An antibody Fv against an Actinomycetota cyclase

The target is a cyclase from Actinomycetota, possibly one domain of a larger protein. The site is a mostly helical surface with adjoining loops, where charged side chains lie among small nonpolar ones.

Target sequence: MSTLLAIRHNVADFSVWRVSYDRAATIRATHGCTADSVFRSAEYPNDVFVTHEFPSHAQASAFVADPQLHKLMEVAGVASAPRFEIFDRA

Starting antibody Fv: VH: QVQLKESGPGLVAPSQSLSITCTVSGFSPTVYWDHWVRQPPGKGLEWLGVISSRGMKSYNSALMSRVSISKDNSKSQVFLKMKSLQTDDTAMYYCAREDIADLEDLESSFYWGQGTSVTVSS VL: QAVVTQESALTTSPGETVTLTCRSSTGLITAGYEVNWVQEKPDHLFTGLIGGTSNRFPGVPARFSGSLIGDKAALTITGAQTEDEAIYFCALQYSIMLVFGGGTKLTVL

Backbone model:
């Protein structure tokens, strides 16, 4: 049983953003994240798509609600409003 | 220390629009969230919305059709606009900056403006 | 959606320890939420006290502390002073949004 959180946004500088993304591992672990992946658009490399897996919808929702995540995204140089979508295993 | 000061119209007629300016001065880190809050007479605090240093916005769902927040970084100003005012929009209006002072622990401090009084009456 | 509940009024005496509480209608305040505390004095003077549930802001007296107690957030004043007579609001924070409680009027006699 798993839940997928999909996150899409632009970044100003991928290398700078990646440092902050890696710092978020603690926040992901706090919420029980079991896997994460980072993808870059083949055509627009600063358009970033991220997936996280959680055991439950409630844990994914709690991760999205965490003020610490949003403070870190401010620091990371996220360049567009993030789109968050939660998908449950069918 | 960051300091905030609200400036608004004082008196507004029903059905008209409200514009309030929050002017920010003093030391201000580049990572912060600016909140708008109001307090009707004899009542508690109602959160209206927020704008982040990078321009991300969120609003109180009960008010989101009437509320707009924007900013002008060149003037260190944050703006609250509300349309279709009614008498129950009479309140003290405050801006408050949530300043992210410790980037290692992402801890924040809140600094409040002194507020501005808005009365909605004919 | 969340309703944040506080005691409407509390009375204490100088030198006593008093605890104000803050509860969310959605239940247990957990890792996905933080609680902030603010003090209101006459004339509409708001001063931030606590952020991140337990982090005291610079310049706030050490007698103020924030914590979680069971399913509630708490503001504890250890050794209350007469100048602590005020209204205290908690704000539940999630994402970049806030929800305020109704406020607790603290009387110090």
């Amino acid at each position: 049983m798993s839940t997928l959180l999909a996150i899409r946004h632009n970044v100003a500088d991928f290398s700078v953003w990646r440092v902050s993304y890696d710092r978020a591992a603690t926040i992901r672990a706090t919420h029980g994240c079991t896997a994460d992946s980072v993808f870059r658009s083949a055509e627009y490399p600063n358009d970033v798509f991220v997936t996280h897996e959680f055991p439950s919808h409630a844990q994914a929702s709690a991760f999205v609600a965490d003020p610490q995540l949003h403070k870190l995204m401010e620091v990371a140089g996220v360049a567009s409003a993030p789109r968050f979508e939660i998908f449950d295993r069918a | 220390q960051v300091q905030l000061k609200e400036s608004g119209p004082g008196l507004v007629a029903p059905s008209q629009s409200l514009s309030i300016t929050c002017t920010v001065s003093g030391f201000s880190p580049t990572v912060y969230w600016d909140h708008w809050v109001r307090q009707p007479p004899g009542k508690g605090l109602e959160w209206l919305g927020v704008i982040s240093s990078r321009g991300m916005k969120s609003y109180n769902s009960a008010l989101m059709s009437r509320v707009s927040i924007s900013k002008d970084n060149s003037k260190s100003q944050v703006f609250l606009k509300m349309k279709s005012l009614q008498t129950d929009d009479t309140a003290m209006y405050y801006c408050a900056r949530e300043d992210i002072a410790d980037l290692e622990d992402l801890e924040s401090s809140f600094y409040w403006g002194q507020g501005t009084s808005v009365t909605v009456s004919s | 959606q969340a309703v944040v509940t506080q005691e409407s009024a509390l009375t204490t005496s100088p030198g006593e320890t008093v605890t104000l509480t803050c509860r969310s209608s959605t239940g247990l305040i957990t890792a996905g939420y933080e609680v902030n505390w603010v003090q209101e004095k006459p004339d509409h003077l708001f001063t931030g006290l606590i952020g991140g549930t337990s982090n005291r802001f610079p310049g706030v007296p050490a007698r103020f502390s924030g914590s979680l107690i069971g399913d509630k957030a708490a503001l504890t004043i250890t050794g209350a002073q007469t100048e602590d007579e005020a209204i205290y609001f908690c704000a539940l924070q999630y994402s970049i949004m806030l929800v305020f409680g109704g406020g607790t009027k603290l009387t110090v006699l």

Every structure and effect described here is computed by modelling the complex, and none is measured. Numbering is sequential along each chain, and residues without a heavy-chain or light-chain label belong to the target. At the start, the heavy-chain loops surround Lys71 and Glu74 and reach Arg23, while the light-chain loops meet Ala65, Pro67, Gln68, His70 and Lys71.

Round 1 changes heavy-chain tryptophan 33, which rests against His70 and Lys71, to aspartate. Predicted binding is greatly reduced, and the tryptophan stays. The aspartate hydrogen-bonds to His70 but gives up Lys71 and sits close to Glu74. Losing a broad ring and bringing two negative charges together probably both cost.

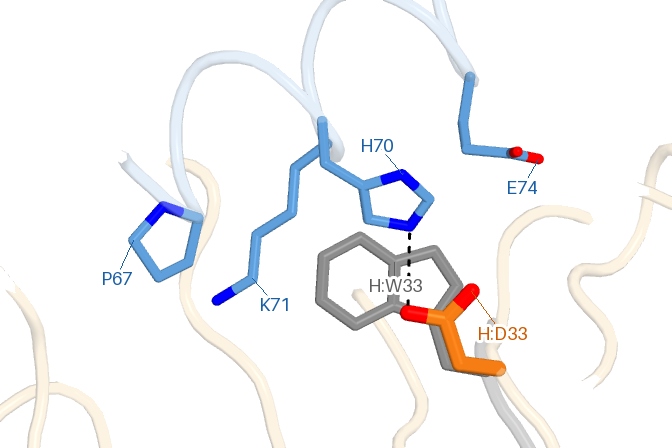
Heavy-chain tryptophan 33 to aspartate near target His70, Lys71 and Glu74, with the old side chain gray, the new one orange and target residues blue. Only one of the repeated predictions is pictured each time, with dashes for its possible hydrogen bonds; the description keeps to bonds found in a majority of the models.

Round 2 changes light-chain glycine 32 to arginine. The glycine only grazes His31, Ala62 and Ala65 to Pro67. Predicted binding is essentially unchanged, so the replacement is dropped. The arginine brushes Asp66 and Pro67 without forming a salt bridge, which may be why its charge brings nothing.

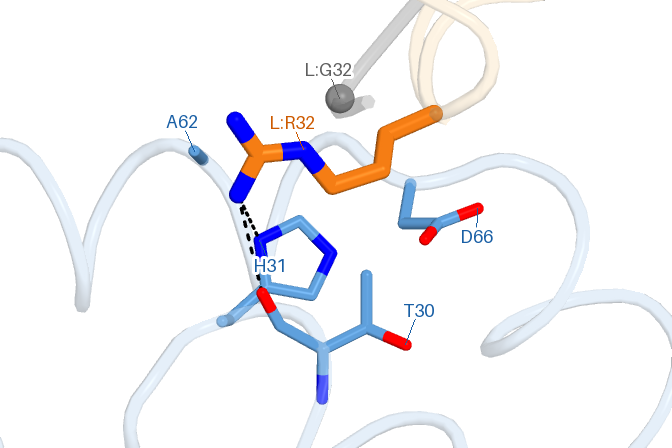
Light-chain glycine 32 to arginine, with target His31, Ala62 and Asp66.

Round 3 pairs heavy-chain serine 53 to arginine with light-chain serine 95 to asparagine. The first serine hydrogen-bonds to Glu74, the second to His70 and, backbone to backbone, Ala65. Predicted binding is reduced, and neither is kept. The asparagine preserves its contacts, but the arginine hardly reaches Glu74, and heavy-chain Ser52 also loses its bond there. Short hydroxyls may suit this carboxylate better, though the replacements are not tested separately.

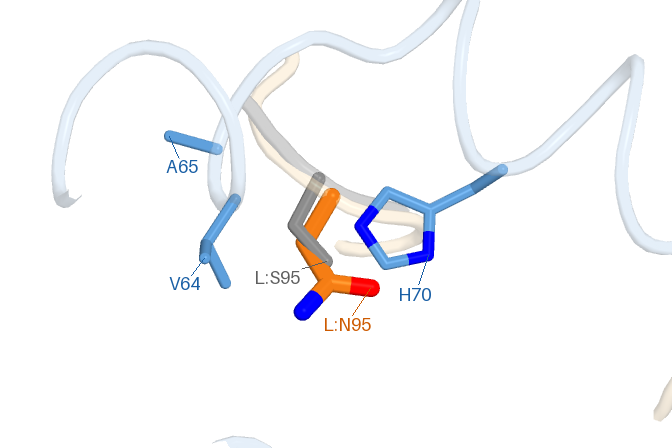
Light-chain serine 95 to asparagine, with target Val64, Ala65 and His70.

Round 4 changes heavy-chain leucine 103, whose backbone hydrogen-bonds to Arg23, to glutamate. Predicted binding is improved, making this the best design so far. The backbone bond persists, and neighbouring heavy-chain Asp102 gains a salt bridge to Arg23. A more acidic loop plausibly suits that arginine, although the glutamate forms no salt bridge itself.

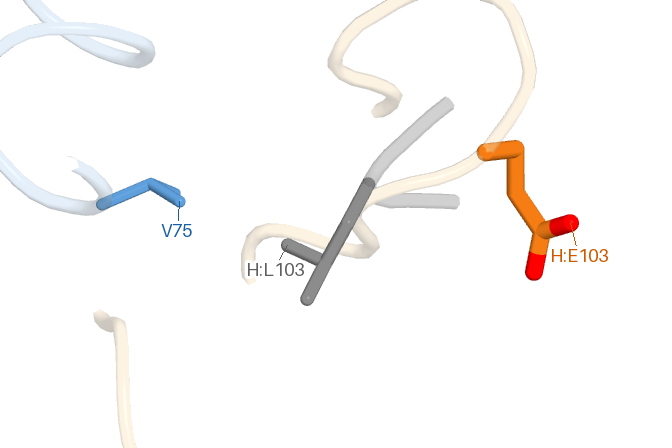
Heavy-chain leucine 103 to glutamate, with target Val75.

Round 5 changes heavy-chain arginine 54 to asparagine. The arginine lies against Glu74 and Gly77 and hydrogen-bonds to Glu74. The result is reduced predicted binding, and the arginine remains. The asparagine still bonds to Glu74 and touches Ser80. Farther off, heavy-chain Glu103 takes over the Arg23 salt bridge from heavy-chain Asp102 and loses its backbone bond. These exchanges give no clear cause.

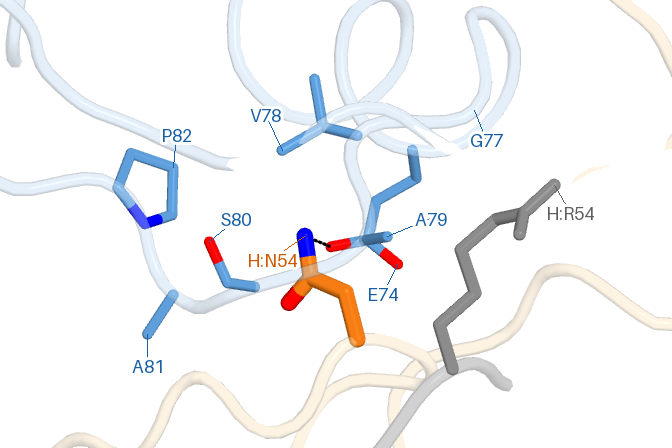
Heavy-chain arginine 54 to asparagine, with target Glu74, Gly77 and Ser80.

Round 6 changes light-chain glycine 32 and light-chain tyrosine 94 to leucine. Both old residues make only glancing contact around Ala65 and Pro67. Predicted binding is reduced, and the pair is discarded. The first leucine settles against His31, while the second just skims Ala65. The contacts do not explain the decline.

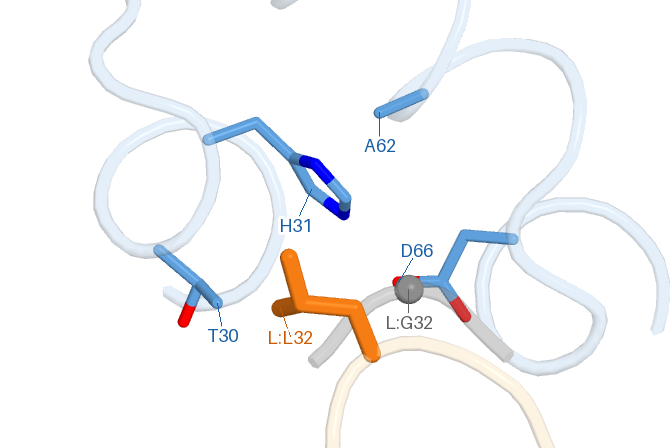
Light-chain glycine 32 to leucine, with target Thr30, His31 and Asp66.

Round 7 makes three heavy-chain replacements: arginine 54 to asparagine, methionine 56 to isoleucine and serine 108 to threonine. The old residues engage Glu74 and Gly77, Ala81 and Pro82, and Lys71, respectively. Together they improve predicted binding, and all three enter the best design so far.

The asparagine now hydrogen-bonds to the Glu74 side chain and the backbones of Glu74 and Val78. The isoleucine lies against Val78, Ser80 and Ala81, and the threonine trades a hydrogen bond for packing on Lys71, which also loses its salt bridge to heavy-chain Glu98. Since the asparagine alone was unfavorable, the gain presumably depends on one or both companions, perhaps through a closer fit to the target loop.

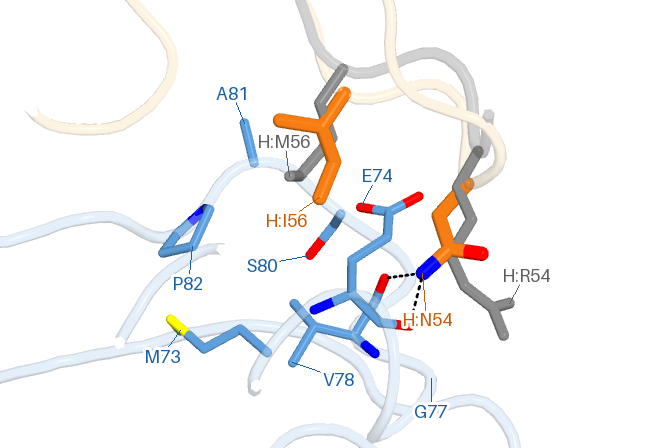
Heavy-chain arginine 54 to asparagine and methionine 56 to isoleucine, with target Glu74, Val78, Ser80 and Ala81.

Round 8 combines heavy-chain asparagine 54 to glycine, light-chain tyrosine 33 to asparagine and light-chain serine 95 to glycine. The asparagine bonds to Glu74 and Val78, the tyrosine skims Ala65 and Pro67, and the serine bonds to Ala65 and touches His70. Predicted binding is reduced, and none is retained. The glycines keep only their backbone bonds, and the new asparagine scarcely meets Pro67. Lost side-chain contacts are a likely cause, though no single replacement can be blamed.

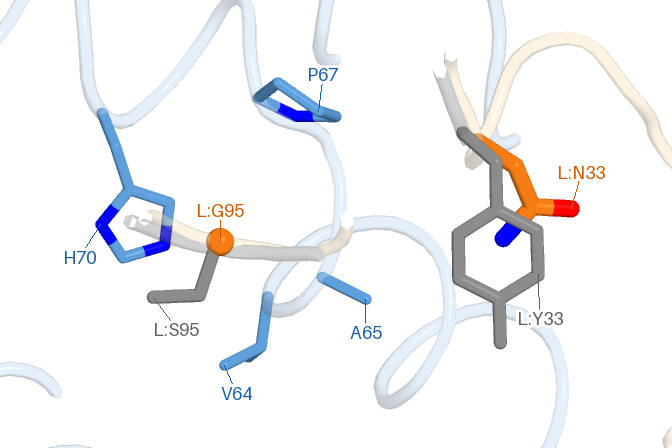
Light-chain serine 95 to glycine and tyrosine 33 to asparagine, with target Ala65, Pro67 and His70.

Round 9 changes heavy-chain tryptophan 33, now against Lys71 and Glu74, to phenylalanine, and heavy-chain serine 109, which has no stable target contact, to alanine. This leaves predicted binding about unchanged, and neither is adopted. The phenylalanine covers the same two residues and the alanine stays clear of the target, suggesting that a smaller aromatic ring suffices.

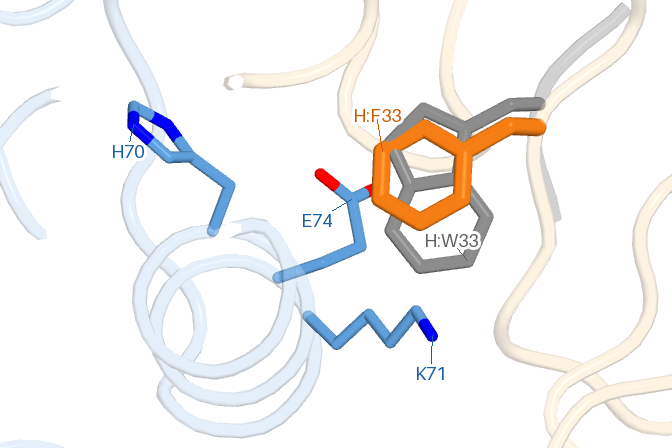
Heavy-chain tryptophan 33 to phenylalanine, with target His70, Lys71 and Glu74.

Round 10 changes heavy-chain leucine 106, nestled among Gln68, Lys71 and Leu72, to tyrosine. Predicted binding is reduced, so the leucine stays. The tyrosine loses Leu72 and only brushes the other two, while Lys71 switches its salt bridge from light-chain Glu34 to heavy-chain Glu98. A long, flat ring apparently fits here less well than a branched aliphatic group.

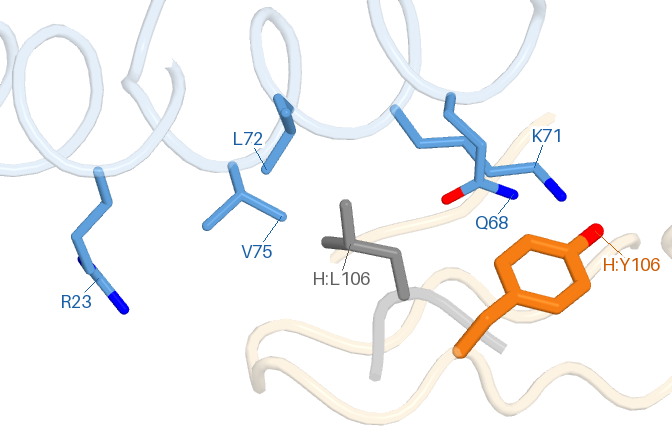
Heavy-chain leucine 106 to tyrosine, with target Gln68, Lys71 and Leu72.

Round 11 changes heavy-chain tyrosine 32, in faint contact with Glu74, to phenylalanine. Removing the hydroxyl reduces predicted binding, and the replacement is set aside. The ring is just as marginal as before, and packing shifts elsewhere, with heavy-chain Leu106 leaving Gln68. The direct contacts offer no explanation.

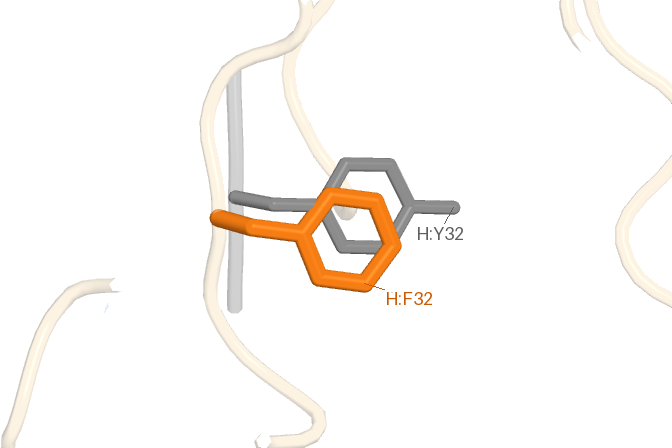
Heavy-chain tyrosine 32 to phenylalanine, with no target residue near enough to draw.

Round 12 brings together heavy-chain valine 31 to threonine, light-chain glycine 32 to arginine and light-chain tyrosine 33 to leucine. The valine rests on Glu74 and Val75, while the other two graze the region around Ala65 and Pro67. Predicted binding is reduced, and all three are dropped. The arginine reaches Thr30 and His31 and the leucine meets Ala65, but the threonine loses Val75. That nonpolar contact may matter more than the peripheral gains, although it is not tested alone.

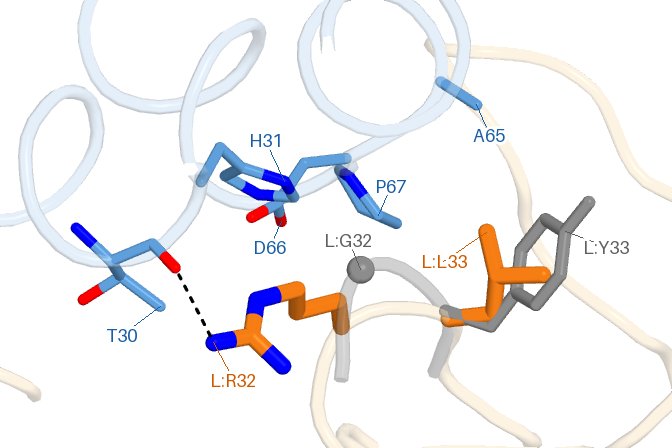
Light-chain glycine 32 to arginine and tyrosine 33 to leucine, with target Thr30, His31 and Ala65.

Round 13 changes heavy-chain tryptophan 33 to phenylalanine and light-chain isoleucine 96 to arginine. The tryptophan lies against Lys71 and Glu74, the isoleucine against His70. Predicted binding is improved, and the pair becomes part of the best design so far. The phenylalanine keeps both contacts. The arginine preserves the His70 packing, adds a hydrogen bond to it and forms a salt bridge with Glu74, while heavy-chain Glu98 regains its bridge to Lys71. As phenylalanine appeared in a neutral pair earlier, the arginine is the likelier contributor, though it is not isolated.

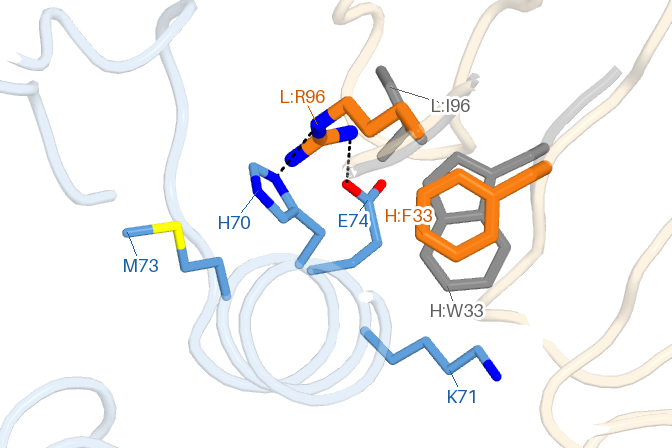
Heavy-chain tryptophan 33 to phenylalanine and light-chain isoleucine 96 to arginine, with target His70, Lys71 and Glu74.

Round 14 combines heavy-chain serine 53 to aspartate, light-chain tyrosine 94 to valine and light-chain arginine 96 to tyrosine. The serine hydrogen-bonds to Glu74, the tyrosine skims Ala65 and Pro67, and the arginine engages His70 and Glu74. Predicted binding is sharply reduced, and none is carried forward. The aspartate keeps the backbone bond but loses the side-chain one, the valine remains peripheral, and the new tyrosine merely packs against His70. Glu74 thus loses a positive partner and gains an acidic neighbour, a plausible combined cause.

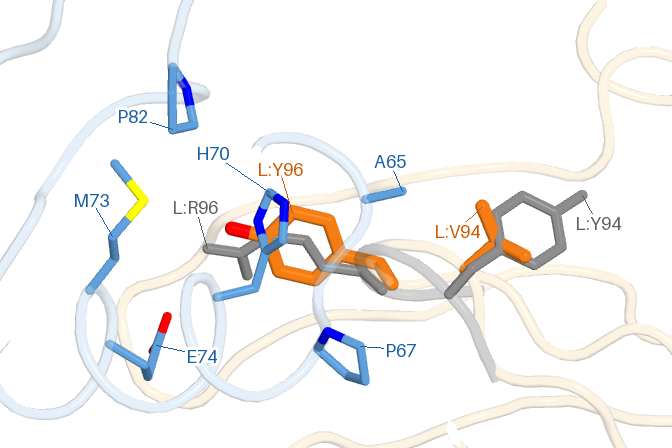
Light-chain arginine 96 to tyrosine and tyrosine 94 to valine, with target Ala65, His70 and Glu74.

Round 15 changes heavy-chain serine 52, another hydrogen-bond partner of Glu74, to asparagine. Predicted binding is reduced, and the serine stays. The asparagine still bonds to Glu74 and also presses against it, but light-chain Arg96 loses its salt bridge and heavy-chain Leu106 leaves Lys71. The larger side chain may crowd the arrangement around the glutamate.

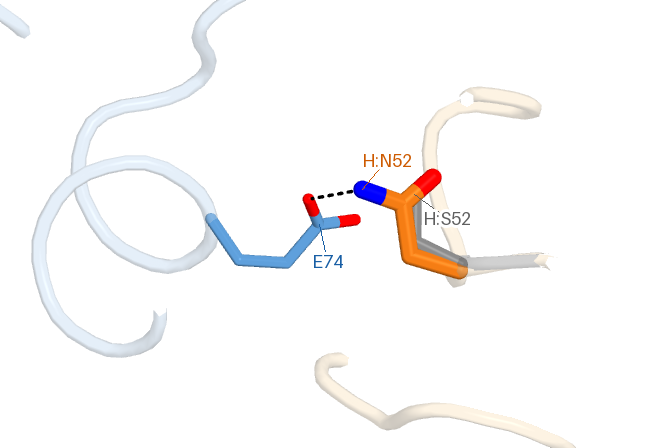
Heavy-chain serine 52 to asparagine, with target Glu74.

The best design overall comes from round 13, with predicted binding greatly improved over the start and a confidently modelled interface. It carries heavy-chain Phe33, Asn54, Ile56, Glu103 and Thr108, and light-chain Arg96.

Final design: VH: QVQLKESGPGLVAPSQSLSITCTVSGFSPTVYFDHWVRQPPGKGLEWLGVISSNGIKSYNSALMSRVSISKDNSKSQVFLKMKSLQTDDTAMYYCAREDIADEEDLETSFYWGQGTSVTVSS VL: QAVVTQESALTTSPGETVTLTCRSSTGLITAGYEVNWVQEKPDHLFTGLIGGTSNRFPGVPARFSGSLIGDKAALTITGAQTEDEAIYFCALQYSRMLVFGGGTKLTVL

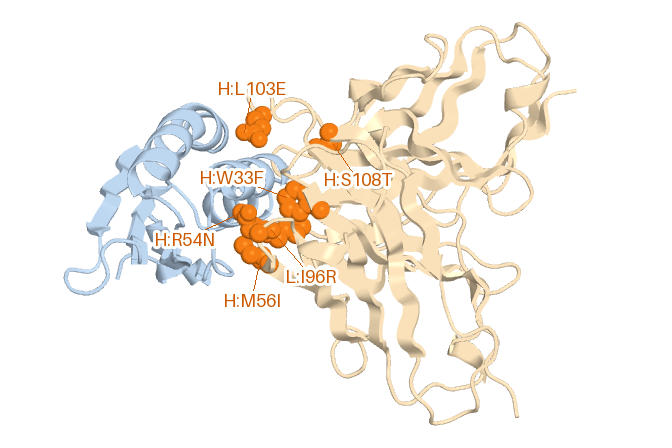
The final complex, with the target pale blue, the antibody pale orange and side chains that differ from the start as orange spheres.

The predictions favor a binder built around Glu74 and Lys71. Glu74 suits serines at heavy-chain 52 and 53, an arginine at light-chain 96 that also engages His70, and asparagine at heavy-chain 54 when accompanied by heavy-chain Ile56 and Thr108. Lys71 is met by carboxylates at heavy-chain 98 and light-chain 34, an aromatic ring at heavy-chain 33, and a leucine at heavy-chain 106 that also reaches Gln68 and Leu72. Around this core, the preferred design has an acidic loop near Arg23, valine at heavy-chain 31 against Val75, and a backbone bond from light-chain 95 to Ala65.

The predictions argue against acidic side chains beside Glu74, larger residues in place of its serine partners, and tyrosine at heavy-chain 106. Heavy-chain Tyr32 is worth keeping despite its slight contact, and no tested design that alters light-chain 32, 33 or 94 improves predicted binding.